Shaping a minibinder against restriction endonuclease subunit R

The target is restriction endonuclease subunit R from Flavobacteriales, or possibly one domain of it: MRNCPTFEIVIMKKLNLKKFDLKIKIKDNKRLIFDCIRNSYFHLTKEEWVRQNVIQTLINDYDIPKSKISVEKGFKINSLNKRFDIIVFNSENKINLLVECKSYDVQINQKTIDQILIYNQEIKSEFLFVTNGLKHIFLKFDNNIPIIIDNLPDYYSL

The starting binder has 78 residues: MREFTPADLRALLRQLREVLRQLEAQRGRGPSPEIDRLIRRARRAIRRHEAGTATPFHVFDDQALVILSTFVLRELAQ

Here is the predicted structure of the unmutated complex.
Amino acid sequence: MRNCPTFEIVIMKKLNLKKFDLKIKIKDNKRLIFDCIRNSYFHLTKEEWVRQNVIQTLINDYDIPKSKISVEKGFKINSLNKRFDIIVFNSENKINLLVECKSYDVQINQKTIDQILIYNQEIKSEFLFVTNGLKHIFLKFDNNIPIIIDNLPDYYSL
Amino acid sequence: MREFTPADLRALLRQLREVLRQLEAQRGRGPSPEIDRLIRRARRAIRRHEAGTATPFHVFDDQALVILSTFVLRELAQ
Repeated sequence: MRNCPTFEIVIMKKLNLKKFDLKIKIKDNKRLIFDCIRNSYFHLTKEEWVRQNVIQTLINDYDIPKSKISVEKGFKINSLNKRFDIIVFNSENKINLLVECKSYDVQINQKTIDQILIYNQEIKSEFLFVTNGLKHIFLKFDNNIPIIIDNLPDYYSL
Repeated sequence: MREFTPADLRALLRQLREVLRQLEAQRGRGPSPEIDRLIRRARRAIRRHEAGTATPFHVFDDQALVILSTFVLRELAQ
């Protein structure tokens, strides 16, 4: 019997998103997934799987131009460094959508909601999207109060 | 820190009352400790807003409560 670690044959988790053909390769016995925004391969974690499928959803389902998407962008908020998973700039180059991706095996809870609301106090994006790839929360700020909405608008309405 | 206007607070109070109504309706379908906790939080939040004693920290937490309650209710409807 081989002494290799047991491979879990990775059937990639089916998400509650449209199916996309993402580029996956193996290098040094590690699976990598292509990020078309950063134009590089990254380690294929459960969260990275969610993030890359969300990126494709934003591009293909919401017509968001690649040039308006930033991935893993860092900000300094009240002496704390925060890196957002995905940021979308509107046509005026203002941040108007923040996205927080969690691994598909992490439940969205109060702490998750608190964190993105806290960060948005400084960024003041009109739309927020929190997801673990299976469950999605879309928020729109009507003035200073967020409301849950059923879907994001197309890019032209960002 | 973002400042909340009186209109913002009225909108939040309306949202709290609506989620409380939905949570109470869901409780009537059977016991749920999670629903009971959300009901207690919503009732307490409403009392603070009606009494004018909600601090900015309370207002922030109540926004998260509305979002969480709405999400839980949607999950149960599926």

The site combines a target helix, carrying Gln110, Ile113, Asp114, Leu117, Ile118 and Gln121, with nonpolar strand residues such as Ile137, Leu139, Pro146 and Ile148. Loops add Lys135, Asn144 and Asp150. The binder meets this surface mainly with its third helix and its N-terminal stretch. Below, residues numbered above 100 are the target's, and all others are the binder's.

Every structure and outcome here comes from computation, and no affinity has been measured.

1. What happens with Asp8→Met in the first helix and Phe60→Glu in the third? The pair is predicted to be harmless but no gain, so the starting design stays. Met8 still lies against Asn144 but gives up the hydrogen bond and the contact with Ile145. Glu60 trades the ring's packing on Leu117, Ile118 and Gln121 for a hydrogen bond to Gln121.

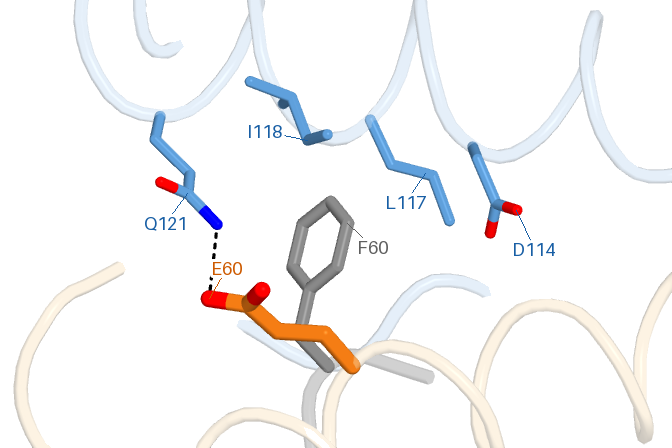
Phe60→Glu, with the old side chain gray, the new one orange, and target residues Asp114, Leu117, Ile118 and Gln121 blue. Dashes in these pictures mark polar contacts in a single prediction; the discussion ignores those that don't recur across predictions.

2. How do Asp61→Leu and Gln63→Ala fare together on the third helix? They are predicted to be very harmful. Asp61 sits near the like-charged Asp114, while Gln63 hydrogen-bonds to the backbone of Asn144 and rests on Ile145 and Pro146. Alanine cannot make that side-chain bond, but the variant has no reliable placement, and neither mutation can be blamed alone.

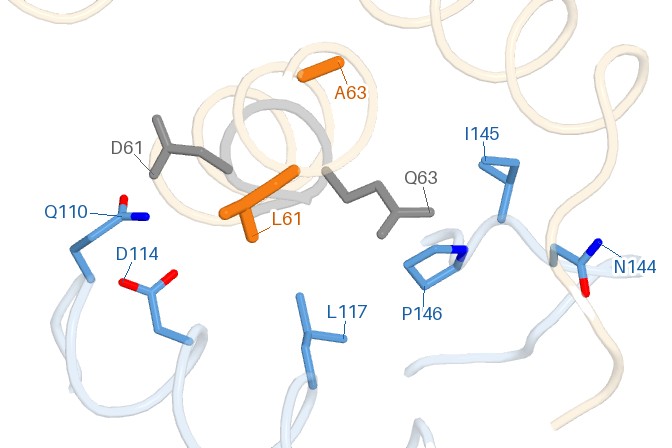
Asp61→Leu and Gln63→Ala laid onto the earlier design's pose, near target Asp114, Asn144, Ile145 and Pro146.

3. What about Phe60→Val alone? This is predicted to be very helpful and becomes the best design so far. Of the ring's partners, valine keeps only Leu117, but Met1 and the Arg2 backbone now reach Gln121, and Asp61 gains a backbone hydrogen bond with Gln110. Some packing on Ile145 and Ile108 is lost. The smaller side chain may let the binder settle better against the target helix.

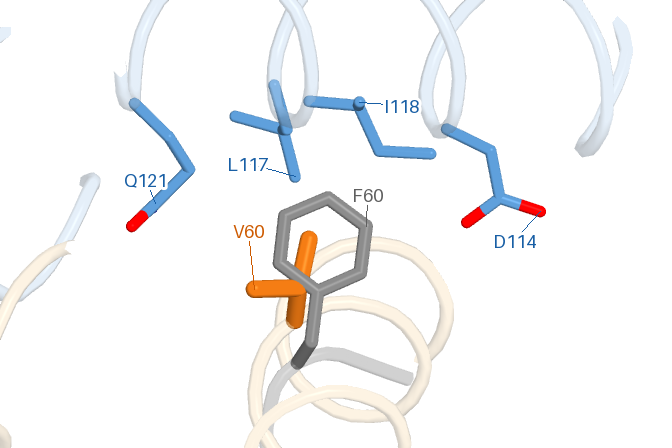
Phe60→Val beside target Leu117, Ile118 and Gln121.

4. What do Glu3→Tyr, in the N-terminal loop, and Asp8→Arg do? The combination is predicted to be strongly harmful. Arg8 still bonds to Asn144, but Tyr3 loses the backbone hydrogen bond that Glu3 makes there. Arg2 also loses its bonds to Asn144 and Gln121, and Met1 leaves Gln121, which suggests that the whole loop loosens.

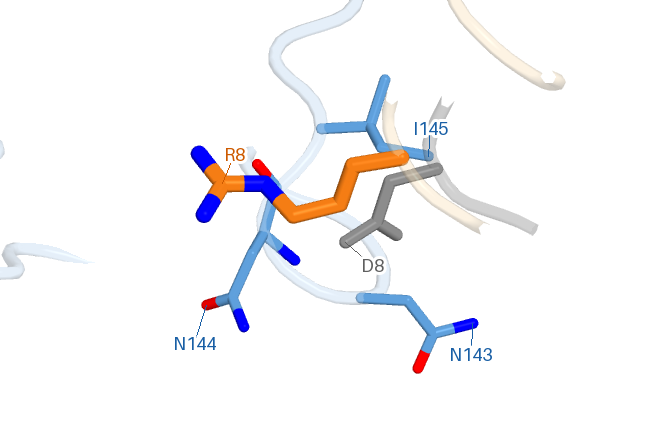
Asp8→Arg beside target Asn143, Asn144 and Ile145.

5. Does Phe4→Asn, in the same loop, make a difference? It is predicted to be harmless, with no gain to carry forward. Phenylalanine leans on Asn144, whereas asparagine only grazes it, and the Arg2 backbone bond to Gln121 goes. The ring seems to add little at this polar edge.

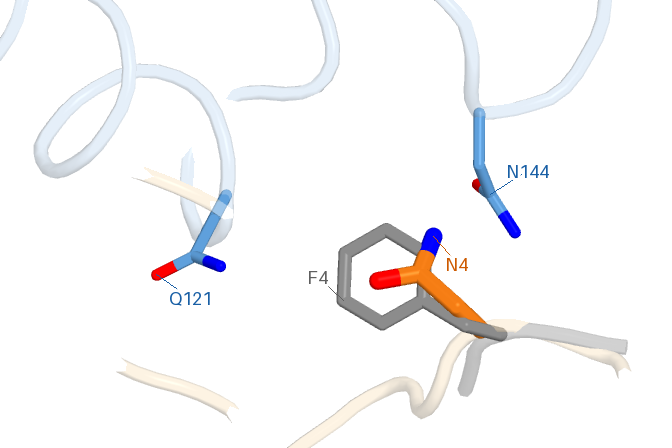
Phe4→Asn with target Gln121 and Asn144.

6. What follows from Met1→Leu at the N-terminus and Ile67→Tyr in the third helix? Together they are predicted to be very harmful. Met1 touches Gln121, while Ile67 nestles among Ile113, Leu117, Leu139, Pro146 and Ile148. The variant cannot be placed with confidence. A bulky ring with a hydroxyl plausibly fits that greasy pocket poorly, though this round does not isolate it.

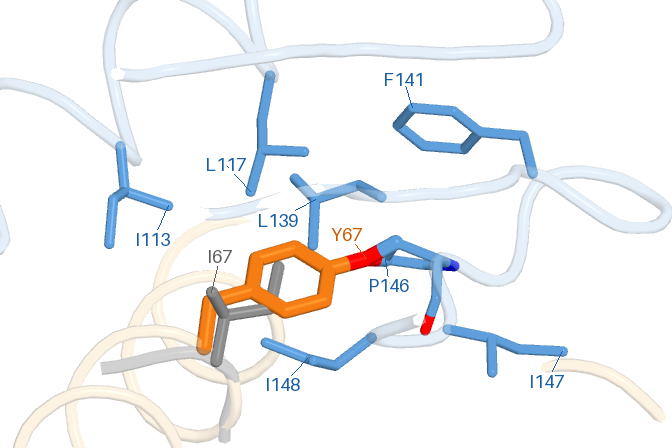
Ile67→Tyr among target Ile113, Leu117, Leu139, Pro146 and Ile148.

7. How does Val60→Glu compare with the best design so far? It is predicted to be markedly harmful. A hydrogen bond to Gln121 replaces the packing on Leu117, Arg2 loses hydrogen bonds, and Ala64 parts from Asp114. Taken with rounds 1 and 3, this suggests that a small nonpolar group suits the spot better than either a charge or a large ring.

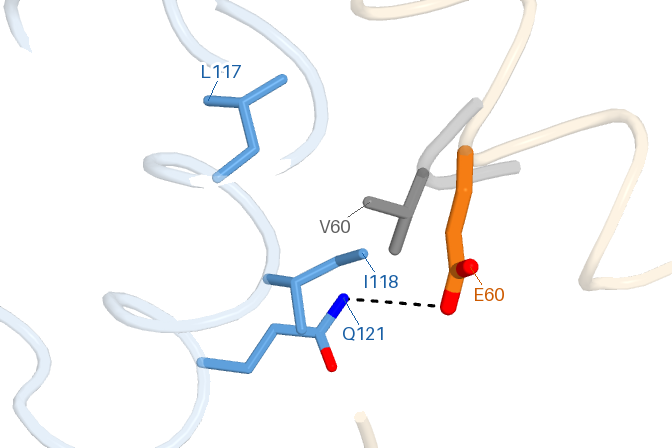
Val60→Glu facing target Leu117, Ile118 and Gln121.

8. And Phe57→Arg, earlier in the third helix? The prediction is neutral, and Phe57 stays. The ring has no lasting target contact at this stage, and arginine merely brushes Ile118. Met1 loses its contact with Gln121 and Asp61 a bond to Gln110, at no evident cost.

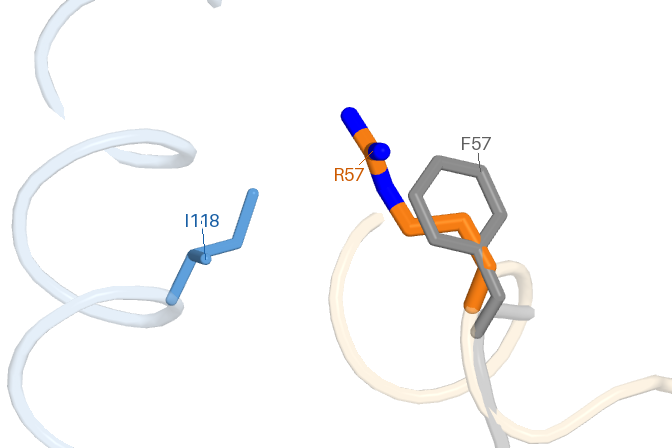
Phe57→Arg near target Ile118.

9. What if Asp61→Arg comes with Ala64→Leu, one turn along? This pairing is predicted to be severely harmful. Asp61 hydrogen-bonds to Gln110, and Ala64 fits against Ile113 and Asp114, but the variant finds no dependable pose. Arginine could in principle complement Asp114, so crowding by leucine is a reasonable guess, although either mutation may be responsible.

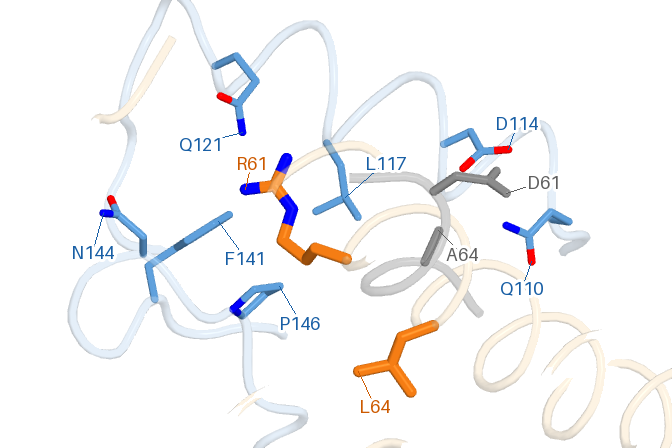
Asp61→Arg and Ala64→Leu laid onto the earlier design's pose, near target Gln110, Asp114 and Leu117.

10. How does Ile67→Phe do by itself? It is predicted to be very harmful. Isoleucine fills the pocket between the target's helix and strands, and with phenylalanine the binder's position becomes uncertain. Since this ring has no hydroxyl, size and shape are the likelier problem, probably for tyrosine too.

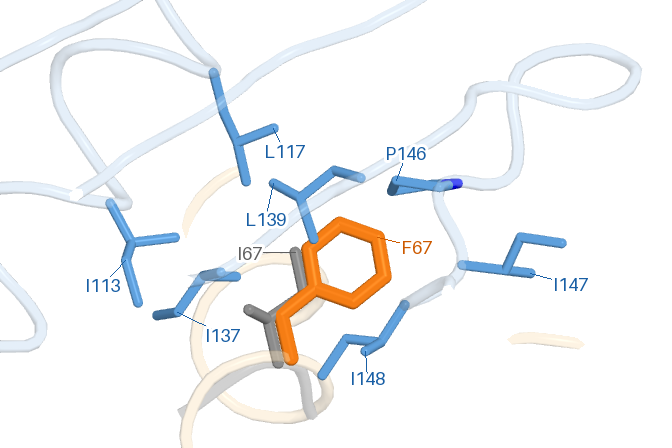
Ile67→Phe among target Ile113, Leu117, Leu139, Pro146 and Ile148.

11. What does Asp61→Leu do alone? It is predicted to be helpful and is carried forward. Leucine gives up the hydrogen bonds to Gln110 but lies against Asp114 without a like charge, which probably relieves repulsion. Phe57 and Val60 gain contact with Ile118, and Ile67 exchanges Leu117 for Ile147. This casts suspicion on Gln63→Ala in round 2, although that variant still has Phe60.

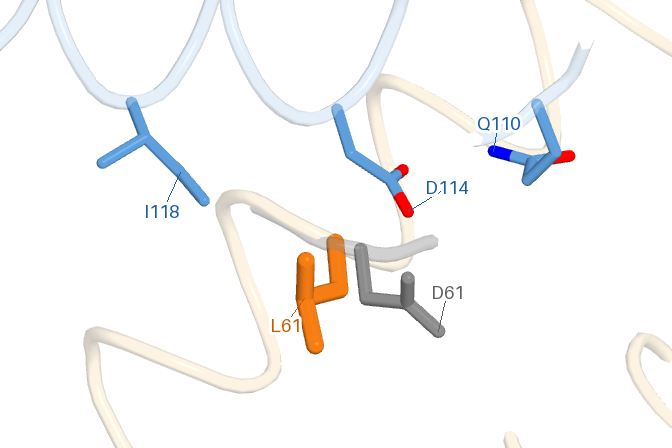
Asp61→Leu with target Gln110, Asp114 and Ile118.

12. What comes of Asp8→Glu plus Leu68→Phe on the third helix? The two are predicted to be helpful, and both join the best design so far. Leu68 touches only Gln110, whereas phenylalanine spreads across Ile108, Asn109, Gln110 and Ile113. Glu8 loses the bond to Asn144 and only skims that loop. Elsewhere, Arg2 sheds contacts and Arg41 gains a salt bridge with Asp114. The broader packing may explain the gain, but neither mutation is tested alone.

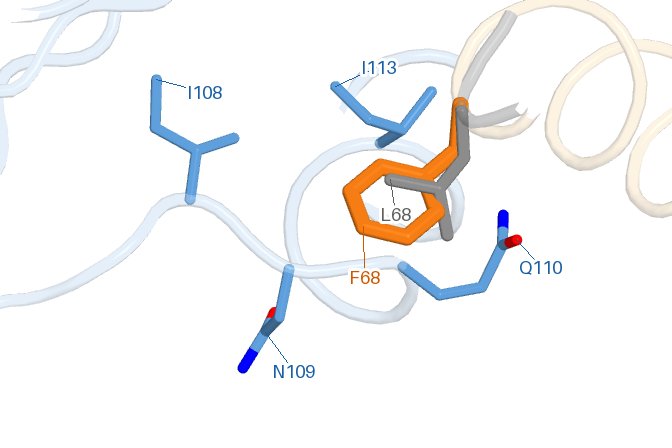
Leu68→Phe with target Ile108, Asn109, Gln110 and Ile113.

13. Does Leu38→Ala in the second helix matter? It is predicted to be harmless, and the best design so far is unchanged. Leucine hardly reaches Gln110, and alanine makes no stable contact, as might be expected at the rim. The salt bridge from Arg74 to Asp150 also disappears with no clear penalty.

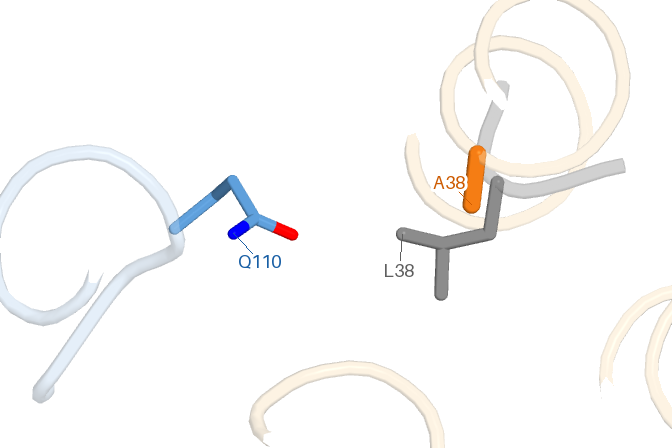
Leu38→Ala near target Gln110.

14. How about Gln63→Val with Arg74→Gln, both on the third helix? These are predicted to be highly harmful. Gln63 rests on Pro146 and Arg74 pairs with Asp150, while the variant's contacts are too uncertain to read. That salt bridge looks dispensable in round 13, and both variants lacking Gln63 fare badly, so position 63 is the likelier cause, though unproven.

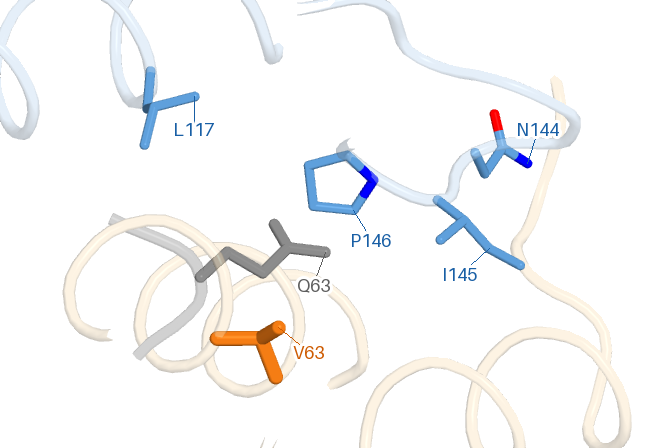
Gln63→Val beside target Leu117, Asn144, Ile145 and Pro146.

15. What does a larger side chain, Leu38→Phe, bring? The mutation is predicted to be neutral and is not kept. Like leucine, the ring only grazes Gln110. Contacts gained around Asn144 and Ile145 may offset the loss of the Arg41 salt bridge and of Leu61's contact with Ile118.

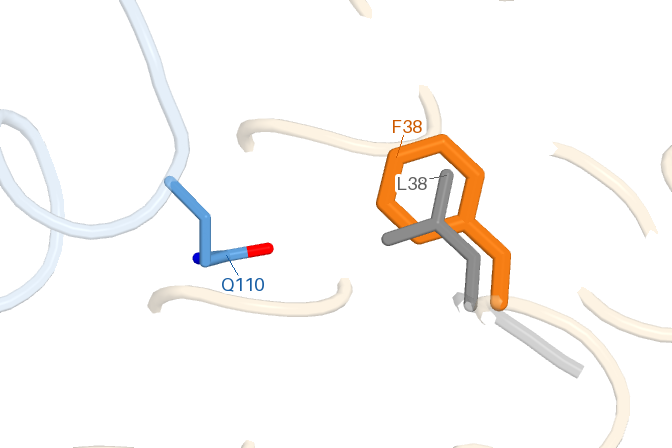
Leu38→Phe near target Gln110.

16. Where do Leu65→Phe and Phe71→Asp, on the third helix, lead? They are predicted to be very harmful. Phe65 presses on Gln110, which leucine only brushes, and Asp71 swaps packing on Lys135 and Ile137 for a salt bridge to Lys135. The binder shifts, with Val60 leaving Leu117 and Ile118 as Phe57 moves onto Leu117 and Gln121. A charge pair may be a poor substitute for the ring, though Phe65 could also drive the shift.

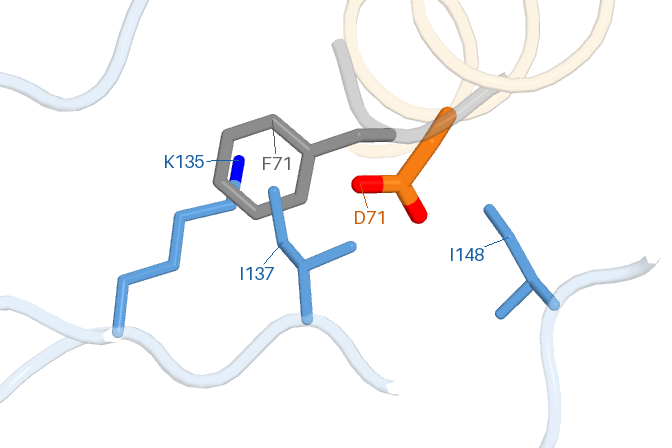
Phe71→Asp with target Lys135, Ile137 and Ile148.

17. What is the effect of Leu61→Gln? It is predicted to be harmful, so leucine stays. Gln61 makes a backbone hydrogen bond with Gln110 but loses the packing on Asp114 and Ile118, and the Arg41 salt bridge goes too. With both aspartate and glutamine behind leucine, nonpolar contact seems to count here, beyond simply removing a charge.

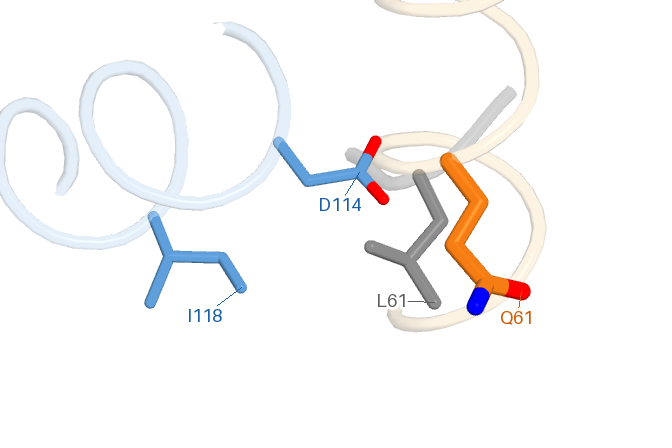
Leu61→Gln beside target Asp114 and Ile118.

The best design overall comes from round 12 and carries Asp8→Glu, Phe60→Val, Asp61→Leu and Leu68→Phe. Its interface is modelled with confidence and predicted to be far better than the starting one.

Its sequence is: MREFTPAELRALLRQLREVLRQLEAQRGRGPSPEIDRLIRRARRAIRRHEAGTATPFHVVLDQALVIFSTFVLRELAQ

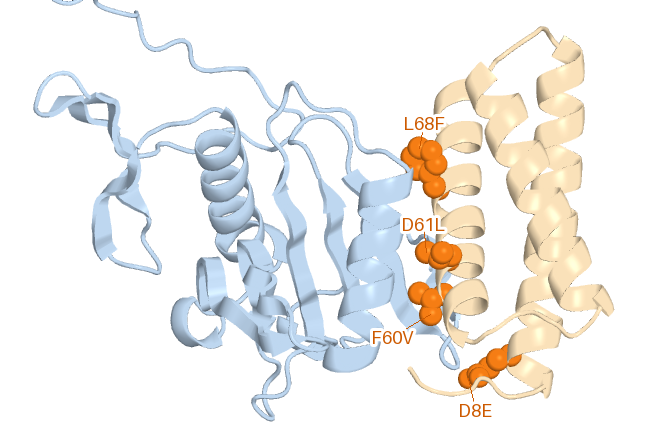
The final complex, with the target pale blue, the binder pale orange and the side chains that differ from the start as orange spheres.

The predictions favor a binder whose third helix presents a carefully sized nonpolar face. Ile67 fills the central pocket, with little Ala64 beside it. Compact Val60 and nonpolar Leu61 cover the target helix around Leu117 and Ile118, while Phe68 lies over Ile108 and Ile113, and Phe71 over Lys135 and Ile137. Gln63 appears worth keeping, although the evidence at 63, 64, 68 and 71 comes only from paired mutations. Around this core, Arg41, Arg74 and Glu75 pair with the target's Asp114, Asp150 and Lys135, and the N-terminal loop touches Gln121 and Asn144. Positions 4, 38 and 57 tolerate the replacements tried.

The clearest things to avoid, by these predictions, are an aromatic ring at 67, phenylalanine or glutamate at 60, and aspartate or glutamine at 61. The paired rounds also suggest caution with bulk at 64, a charge at 71, and mutations that loosen the N-terminal loop.